# Tuning a minibinder against an Oligoflexus DUF4189 protein

The starting design is an 82-residue minibinder that lays one of its strands alongside a strand of its target, a DUF4189 domain-containing protein from Oligoflexus.

Target: MLLLMKRTCRFCLLGMLLCANQVHAAQWGVIASTYDTLREFSVVGDGTLTETLQEAIQICRKKRPGQDCFAVAAVQDGCLAWAVDRRGHYGWAQLKGSRLNTEAMATMERKAVEQCLQDPESGRCRVVKTICTDDPVL

Starting binder: MTVRATLSDDGIVEIEVDDKKLAVPLSPASTSPRYRFGISFADDDGNEETNVFIRKDGDRVTATVSVYSSDSDDPKKYIIEL

Predicted starting complex, target first:
């Protein structure tokens, strides 16, 4: 049983390795936010950056009608962290790779807070959203 | 390496880094006095990572493009007034 599964995996990898690696579609992760209240919305998509930005902004506008929405940050095939305070300051950081590297994830989240704290008038900054392009689809 | 950025009258920043072209719509931010946006992507050839930071401060819009490679500790940085 176990040996058959391993051989099947190796056979599939050997037969399809070159083709599978060449067909990888880039994925974009985008965070959008309301400008004044800093309420965040995120999208992961396999379309263009522009399409993914527009979708994130459209979700923000639908959920927060009458508020100004903007795209905050985007990453290709990676992760984003979004940190805010209660005074209108924010920061983000990105990571190439996946959520499985927990030390890199923690470092990314720390960097997002550090960017949020760069303004001398910043309050207590904290990460309020972290997304990765390899997160499960809802 | 070719790095270009332009801002259209429609509020779209078009960014070109070698053979990669990106379009960033700034239209929601055009009504705001300040706007910051960050993009991160890698090229197909390996370990080059490109970060684009777009900042709007009143009527002034700038794009800062930083290219990090495994061969150098310092990024190549391009600052473009739009």
């Amino acid at each position: 049983m176990l040996l058959l599964m391993k051989r099947t995996c190796r056979f599939c990898l050997l037969g399809m390795l070159l083709c599978a690696n060449q067909v990888h579609a880039a994925q974009w992760g985008v965070i959008a936010s309301t400008y004044d209240t800093l309420r965040e919305f995120s999208v992961v998509g396999d379309g263009t950056l522009t399409e993914t930005l527009q979708e994130a902004i459209q979700i923000c506008r639908k959920k927060r009608p009458g508020q100004d929405c903007f795209a905050v940050a985007a990453v290709q095939d990676g992760c984003l962290a979004w940190a805010v305070d209660r005074r209108g300051h924010y920061g983000w950081a990105q990571l190439k790779g996946s959520r499985l590297n927990t030390e890199a994830m923690a470092t990314m989240e720390r960097k997002a807070v550090e960017q949020c704290l760069q303004d001398p008038e910043s309050g207590r900054c904290r990460v309020v959203k972290t997304i990765c392009t390899d997160d499960p689809v809802l | 390496m070719t790095v270009r950025a332009t801002l259209s009258d429609d509020g779209i920043v078009e960014i070109e880094v070698d053979d990669k072209k990106l379009a960033v719509p700034l239209s929601p931010a055009s009504t705001s006095p300040r706007y910051r946006f960050g993009i991160s992507f890698a090229d197909d050839d390996g370990n080059e990572e490109t970060n684009v930071f777009i900042r709007k401060d009143g009527d002034r819009v700038t794009a800062t493009v930083s290219v990090y490679s495994s061969d150098s500790d310092d990024p190549k940085k391009y600052i473009i007034e739009l």

On the binder's fourth strand, Gly38 and Ser40 form backbone hydrogen bonds with the target's Val72, Ala74 and Gln76. The binder's Leu22, Phe37, Ile39 and Phe41 cover a greasy patch that includes the target's Trp28, Leu49 and Leu53. Nearby, binder Arg36 meets target Tyr90, and binder Phe53 rests against target Trp92.

All structures and binding outcomes here are computed, not measured. Each round makes one change to the best design so far and is compared with it.

## Round 1: Asn51Glu

For binding, is Asn51Glu an upgrade or a downgrade?

Result: Neither; it is a predicted sideways move. Asn51, on the binder's fifth strand, only grazes the target's Gln94, and glutamate does the same. The added charge finds no partner, and Asn51 stays.

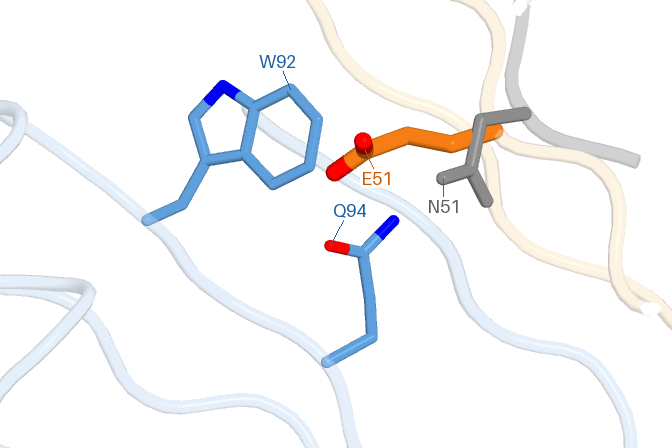
Asn51Glu near target Trp92 and Gln94, with the old side chain gray, the new one orange and target residues blue. Dashes in these pictures mark polar contacts in a single prediction; a bond that most other predictions lack is treated as absent in the text.

## Round 2: Ser40His

Does Ser40His damage binding?

Result: It doesn't; predicted binding improves, and His40 carries forward. Histidine keeps serine's backbone bonds to target Ala74 and Gln76 and its contact with Gln94, while also reaching Val75. The larger side chain probably covers more surface without upsetting the strand pairing.

Elsewhere, binder Arg36 gains a hydrogen bond to target Gln115 and binder Glu49 meets target Lys96, while binder Arg34 loses its backbone bond to target Tyr35.

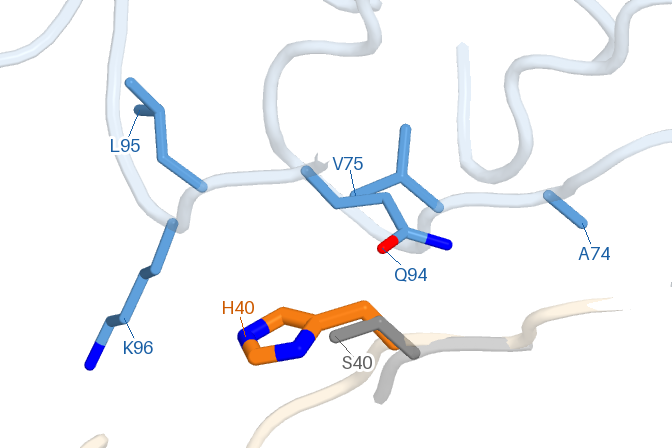
Ser40His with target Ala74, Val75, Gln94, Leu95 and Lys96.

## Round 3: Glu49Tyr

Does Glu49Tyr hold the target more firmly than the best design so far?

Result: No, less firmly in the prediction. Glu49, on the binder's fifth strand, lies against the target's Lys96, whereas tyrosine finds no lasting contact. A stiff ring may fit beside that lysine less easily than a flexible polar chain, so Glu49 stays.

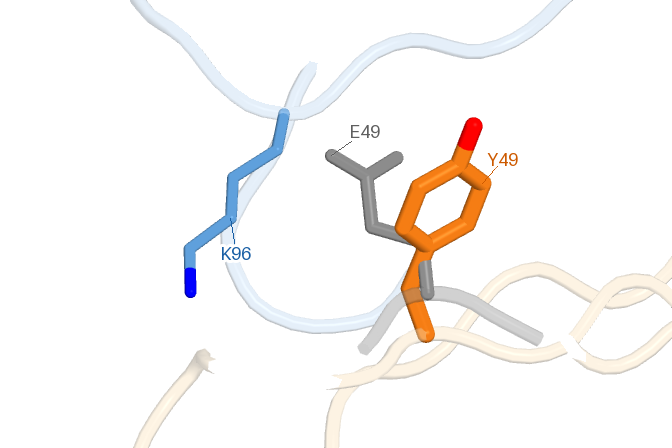
Glu49Tyr beside target Lys96.

## Round 4: Phe37Trp

What is the verdict on Phe37Trp?

Result: Unfavourable; predicted binding goes down. The binder's Phe37 sits against target Leu53, Ala71, Val72 and Ala73. Tryptophan keeps the first three but loses Ala73, suggesting that the double ring is too bulky to settle here. Binder Asn51 gains a hydrogen bond to target Gln94, but the change is dropped.

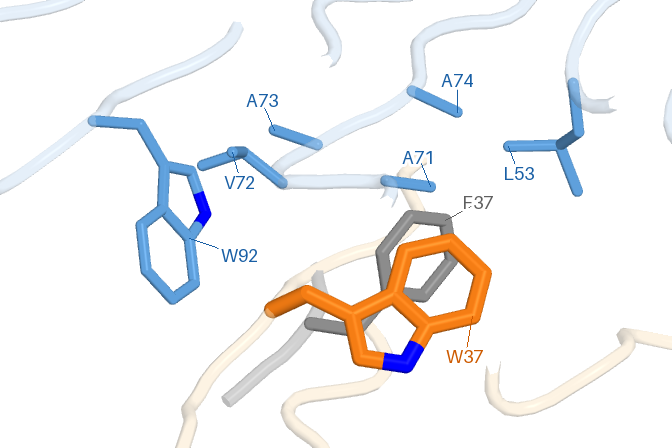
Phe37Trp with target Leu53, Ala71 through Ala74, and Trp92.

## Round 5: Arg36His

Is Arg36His a step up or a step down?

Result: A large predicted step down. From the loop before the binder's pairing strand, Arg36 hydrogen-bonds to the target's Tyr90 backbone and to Gln115, and lies against Tyr90 and Trp92. Histidine keeps only the nonbonded contact with Tyr90, probably because it lacks arginine's reach. Arg36 stays.

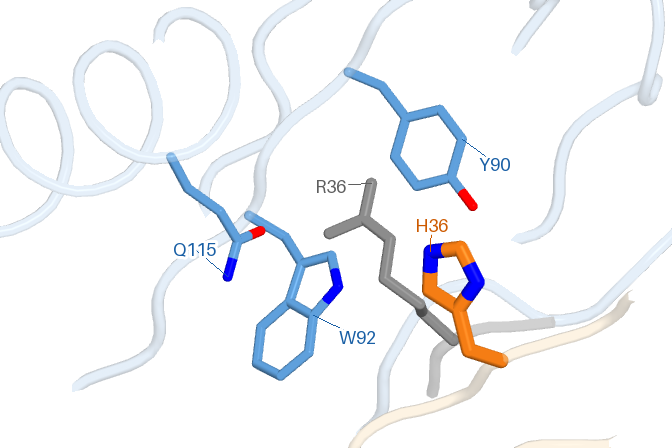
Arg36His with target Tyr90, Trp92 and Gln115.

## Round 6: Arg36Phe

Does Arg36Phe harm binding?

Result: It does; modelled binding suffers badly. Phenylalanine's side chain cannot make either of arginine's hydrogen bonds, and it merely brushes the target's Val72, Tyr90 and Trp92. Binder Glu49 also loses touch with target Lys96. Aromatic neighbours do not guarantee a good home for another ring, and the change is dropped.

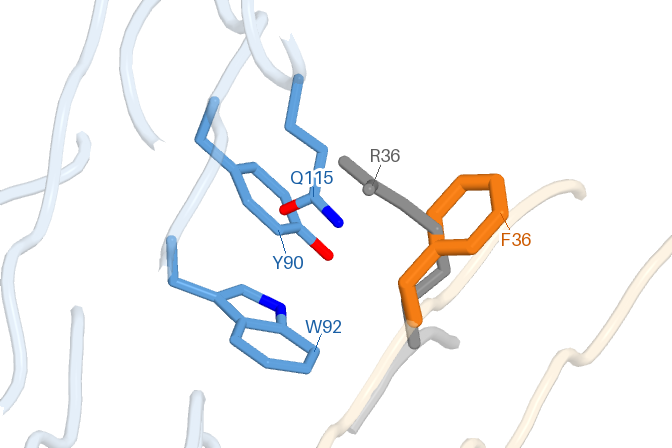
Arg36Phe with target Tyr90, Trp92 and Gln115.

## Round 7: Ala42Asp

Is the target bound more tightly with Ala42Asp?

Result: No, less tightly in the model, so Ala42 stays. On the binder's pairing strand, this alanine skims target Gln76 and Lys96. Aspartate forms a salt bridge with Lys96 and binder Val24 reaches target Leu53, but binder Glu49 loses its own Lys96 contact. The bridge may simply trade one partner for another, and aspartate is generally a poor strand former.

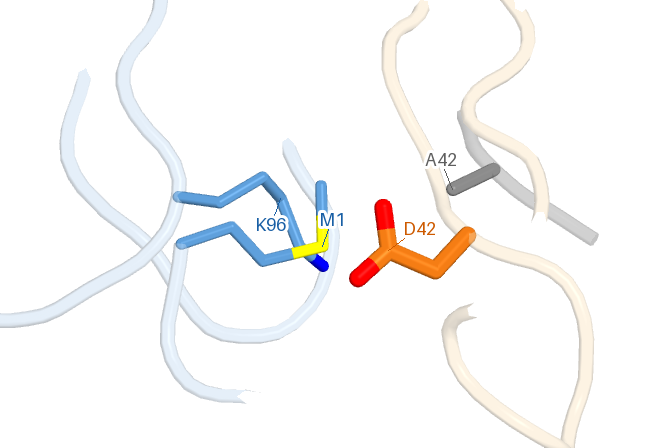
Ala42Asp with target Met1 and Lys96.

## Round 8: Arg36Tyr

How should we judge Arg36Tyr?

Result: Strongly unfavourable; predicted binding falls sharply. Tyrosine rests against the target's Tyr90, but despite its hydroxyl it reproduces neither of arginine's hydrogen bonds, and the contact with target Trp92 goes too. All three rings tried here seem to lack what a long, flexible hydrogen-bond donor offers. Arg36 remains.

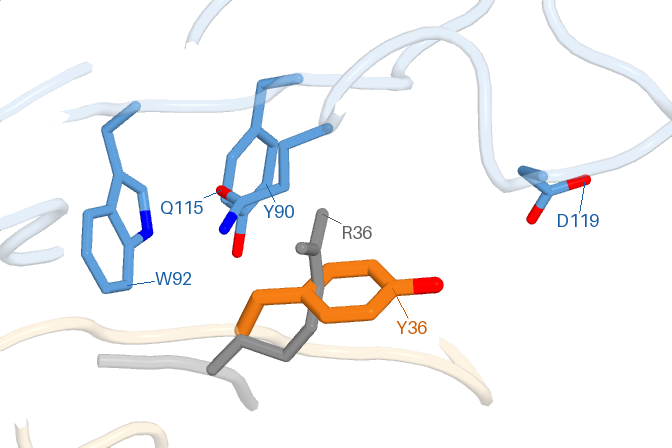
Arg36Tyr with target Tyr90, Trp92, Gln115 and Asp119.

## Round 9: Glu49Gln

Is Glu49Gln an upgrade or a downgrade?

Result: Neither; predicted binding is about level, and Glu49 is kept. Glutamine touches the target's Lys96 more lightly than glutamate, while binder Pro25 picks up target Thr50. Taken with the tyrosine result, this suggests that a flexible polar shape matters more here than negative charge.

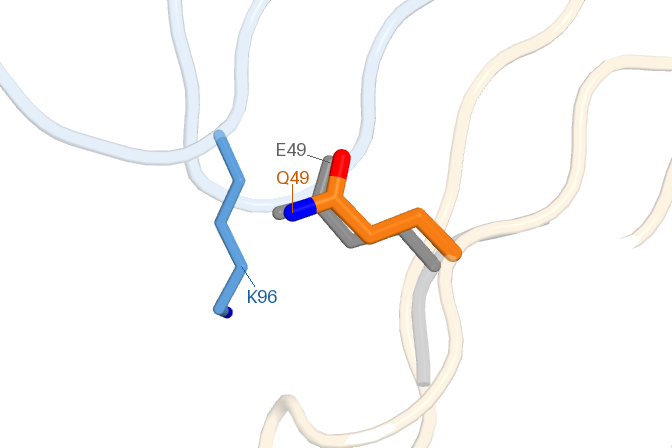
Glu49Gln beside target Lys96.

## Round 10: Pro28Thr

Does Pro28Thr weaken binding?

Result: It doesn't; computed binding improves, and Thr28 joins His40. In its binder loop, Pro28 only grazes the target's Arg61 and Cys69. Threonine nestles against target Leu53 and Ile57 and makes a backbone hydrogen bond with Ala71. Proline has no backbone NH and restricts the chain, so replacing it plausibly lets the loop settle.

The binder's Val24, Pro25 and Ser27 also gain contacts with target Leu53, Thr50 and Arg61, respectively. Binder Arg36 loses its bond to target Gln115, which therefore looks dispensable.

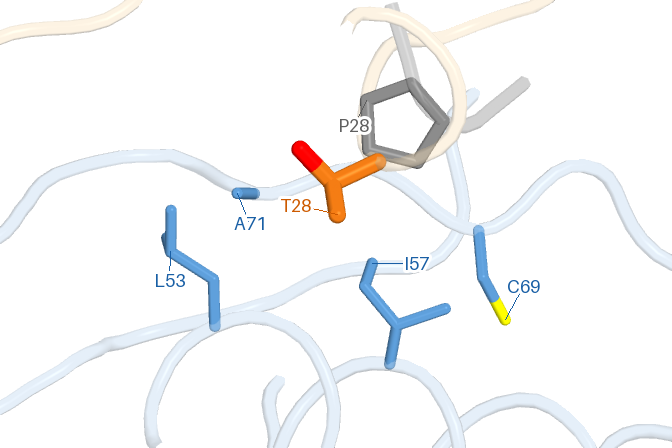
Pro28Thr with target Leu53, Ile57, Cys69 and Ala71.

## Round 11: Phe37Leu

Does Phe37Leu give a firmer grip than the best design so far?

Result: Yes, a firmer predicted grip, and Leu37 carries forward. Leucine keeps phenylalanine's contacts with target Leu53, Ala71, Val72 and Ala73, giving up only Ala74. Together with the tryptophan result, this suggests the site prefers a compact hydrophobic side chain.

The neighbouring binder loop shifts too. Its Ser30 and Thr31 trade hydrogen bonds with target Asp68 for bonds with target Tyr35, and its Ser27 releases target Arg61.

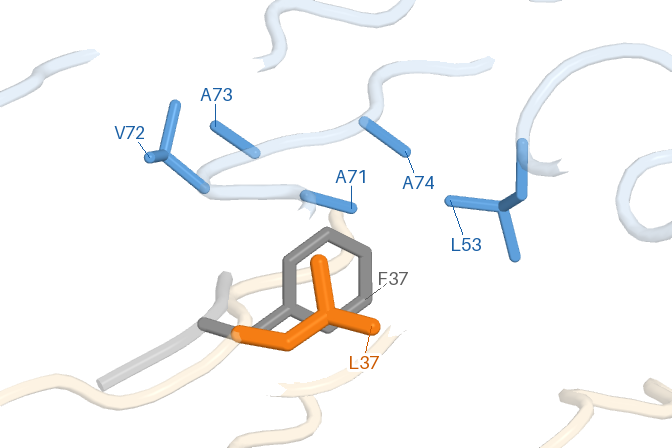
Phe37Leu with target Leu53 and Ala71 through Ala74.

## Round 12: Asp73Ala

What is the verdict on Asp73Ala?

Result: Very unfavourable; predicted binding drops steeply, so Asp73 stays. Neither side chain at this binder loop position keeps contact with the target. Binder Ser30 and Thr31 swing back from target Tyr35 to Asp68, and binder Ser27 regains target Arg61. The aspartate may support the binder's own shape, but the contacts do not explain so large an effect.

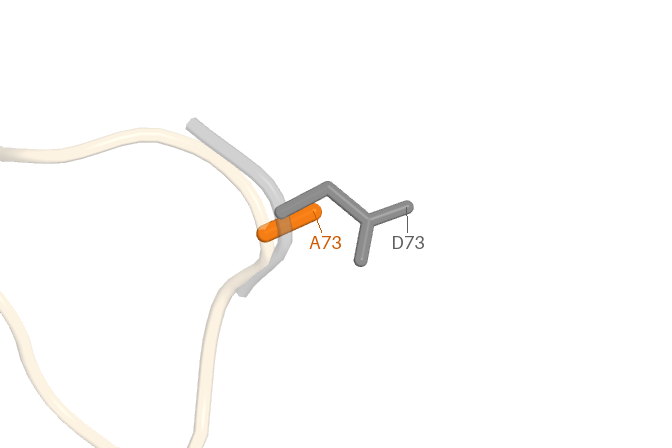
Asp73Ala, with no target residue close enough to draw.

## Round 13: Thr50Ile

Is Thr50Ile a gain or a loss for binding?

Result: A large predicted loss, and the change is dropped. On the binder's fifth strand, neither threonine nor isoleucine holds on to the target. Binder Ser30 and Thr31 lose contacts with target Tyr35, while binder Ser27 and Thr28 gain target Arg61 and Gln54, respectively. The effect appears indirect, and its cause is unclear.

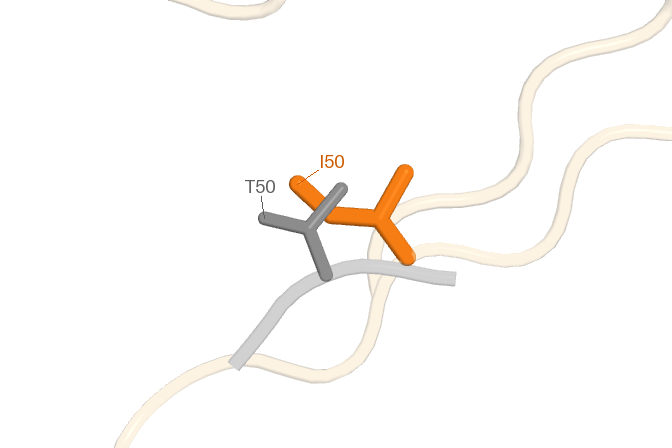
Thr50Ile, with no target residue near enough to show.

## Round 14: Ser66Thr

Does Ser66Thr damage binding?

Result: It does; predicted binding suffers, so Ser66 stays. This position on the binder's sixth strand makes no persistent target contact with either residue. Binder Ser30 and Thr31 again switch from target Tyr35 to Asp68, though the contacts do not reveal why one added methyl group should matter.

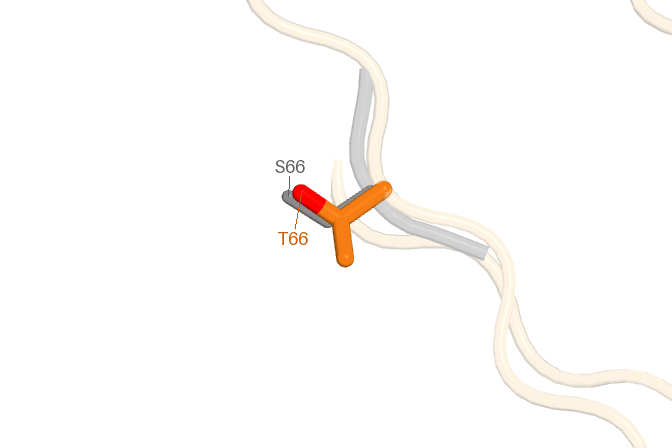
Ser66Thr, with no target residue within drawing range.

## Round 15: Ala42Pro

Is the target held more firmly with Ala42Pro?

Result: No, far less firmly in the prediction. Binder Ala42 now rests against target Lys96, whereas proline meets Gln76 instead. Binder Ser32 replaces Ser30 and Thr31 in bonding to target Tyr35, and binder Ser27 regains target Arg61. Like aspartate, proline suits strands poorly, which may explain why both fare worse here. Ala42 remains.

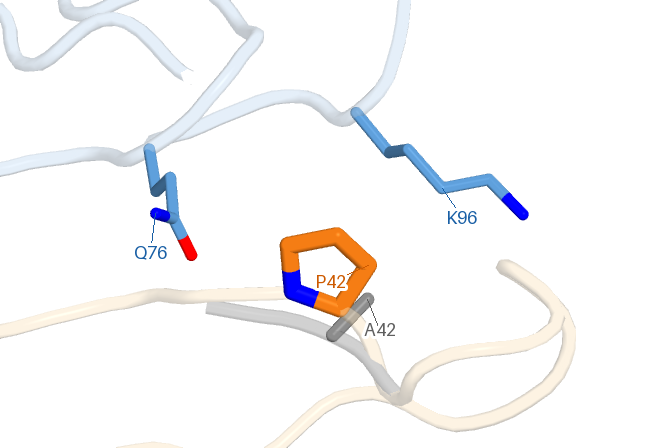
Ala42Pro with target Gln76 and Lys96.

## Round 16: Ile39Trp

How does Ile39Trp rate for binding?

Result: Very unfavourably; predicted binding goes far down. In the middle of the binder's pairing strand, Ile39 fits against target Trp28, Leu49 and Ala74. With tryptophan, the model cannot place the binder reliably, so its contacts are unknown. Overcrowding is a reasonable guess, and Ile39 stays.

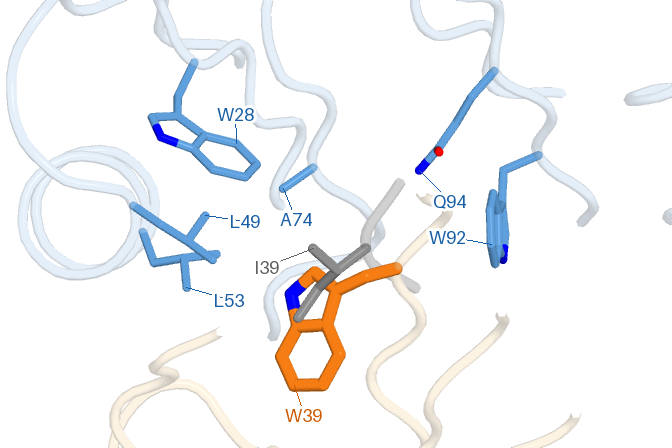
Ile39Trp with target Trp28, Leu49, Leu53, Ala74, Trp92 and Gln94.

## Round 17: Phe53Tyr

Is Phe53Tyr an upgrade or a downgrade?

Result: A predicted downgrade, so Phe53 stays. From the binder's fifth strand, both rings lie against target Trp92. The added hydroxyl finds no hydrogen-bond partner on the target and may be costly to pull out of water. Binder Ser30 and Thr31 also move from target Tyr35 to Asp68.

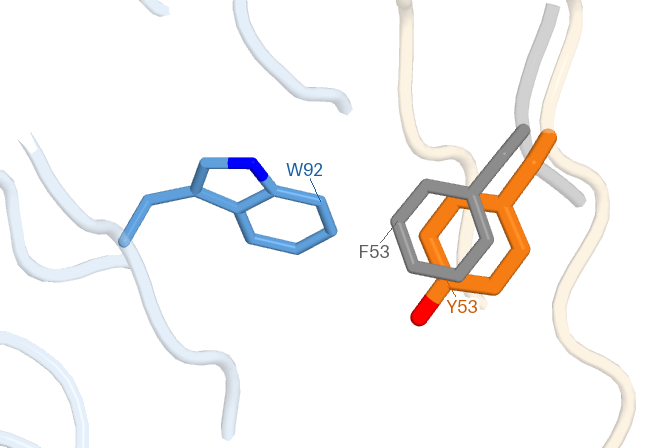
Phe53Tyr beside target Trp92.

## Round 18: Gly38Asn

Does Gly38Asn hurt binding?

Result: It does; modelled binding suffers greatly, and Gly38 stays. Asparagine keeps glycine's backbone bonds to target Val72 and Ala74, adding contact with Trp92 and a hydrogen bond to Gln94. Meanwhile, binder Ser32 takes over from Ser30 and Thr31 in bonding to target Tyr35. The extra contacts do not explain the loss, though a side chain here may crowd the paired strands.

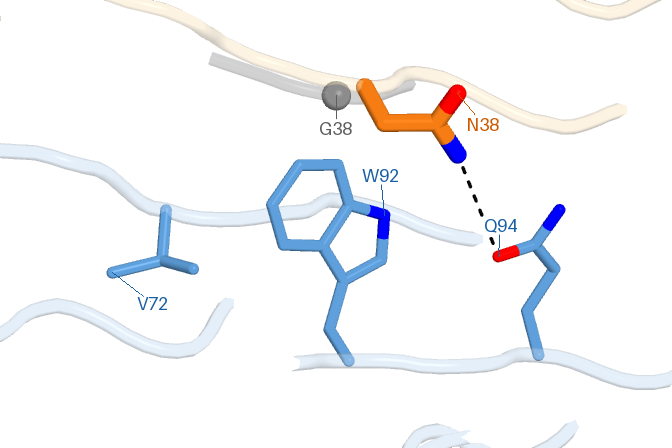
Gly38Asn with target Val72, Trp92 and Gln94.

## The design that emerges

The overall best is Pro28Thr + Phe37Leu + Ser40His. It is predicted to bind far better than the starting design, with a confidently modelled interface.

Final binder: MTVRATLSDDGIVEIEVDDKKLAVPLSTASTSPRYRLGIHFADDDGNEETNVFIRKDGDRVTATVSVYSSDSDDPKKYIIEL

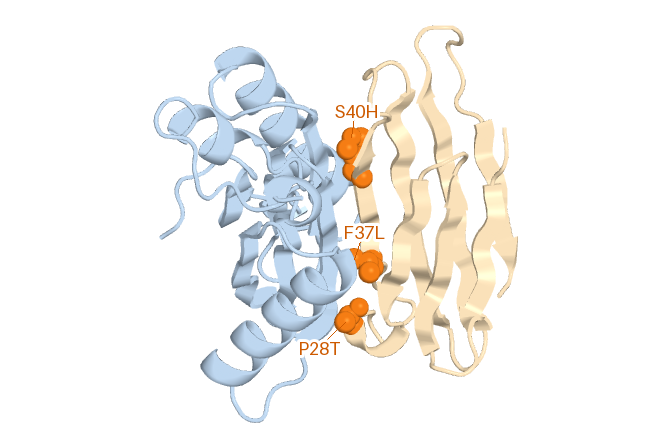
The final complex, with the target pale blue, the binder pale orange and the changed side chains as orange spheres.

## What this target wants

The predictions favour a binder strand paired with the target's Val72, Ala74 and Gln76. Along that strand, they favour leucine at 37, glycine at 38 and isoleucine at 39, with the two hydrophobic side chains covering the target's Leu53, Trp28 and Leu49. Binder position 40 has room for histidine against target Val75 and Gln94, and alanine does best of those tried at 42.

Around this core, the models prefer binder Thr28 against target Leu53 and Ile57, Arg36 beside target Tyr90, and Phe53 against target Trp92. Binder position 49 accepts glutamate or glutamine near target Lys96. The best design also bonds its Ser30 and Thr31 to target Tyr35, though that link may be a sign of good fit as much as a cause.

The predictions argue against rings at binder position 36, tryptophan at 37 or 39, asparagine at 38, proline at 28 or 42, aspartate at 42, and tyrosine at 49 or 53. They also favour leaving the binder's Thr50, Ser66 and Asp73 alone, even though none keeps contact with the target. An added salt bridge or hydrogen bond is no guarantee of better predicted binding.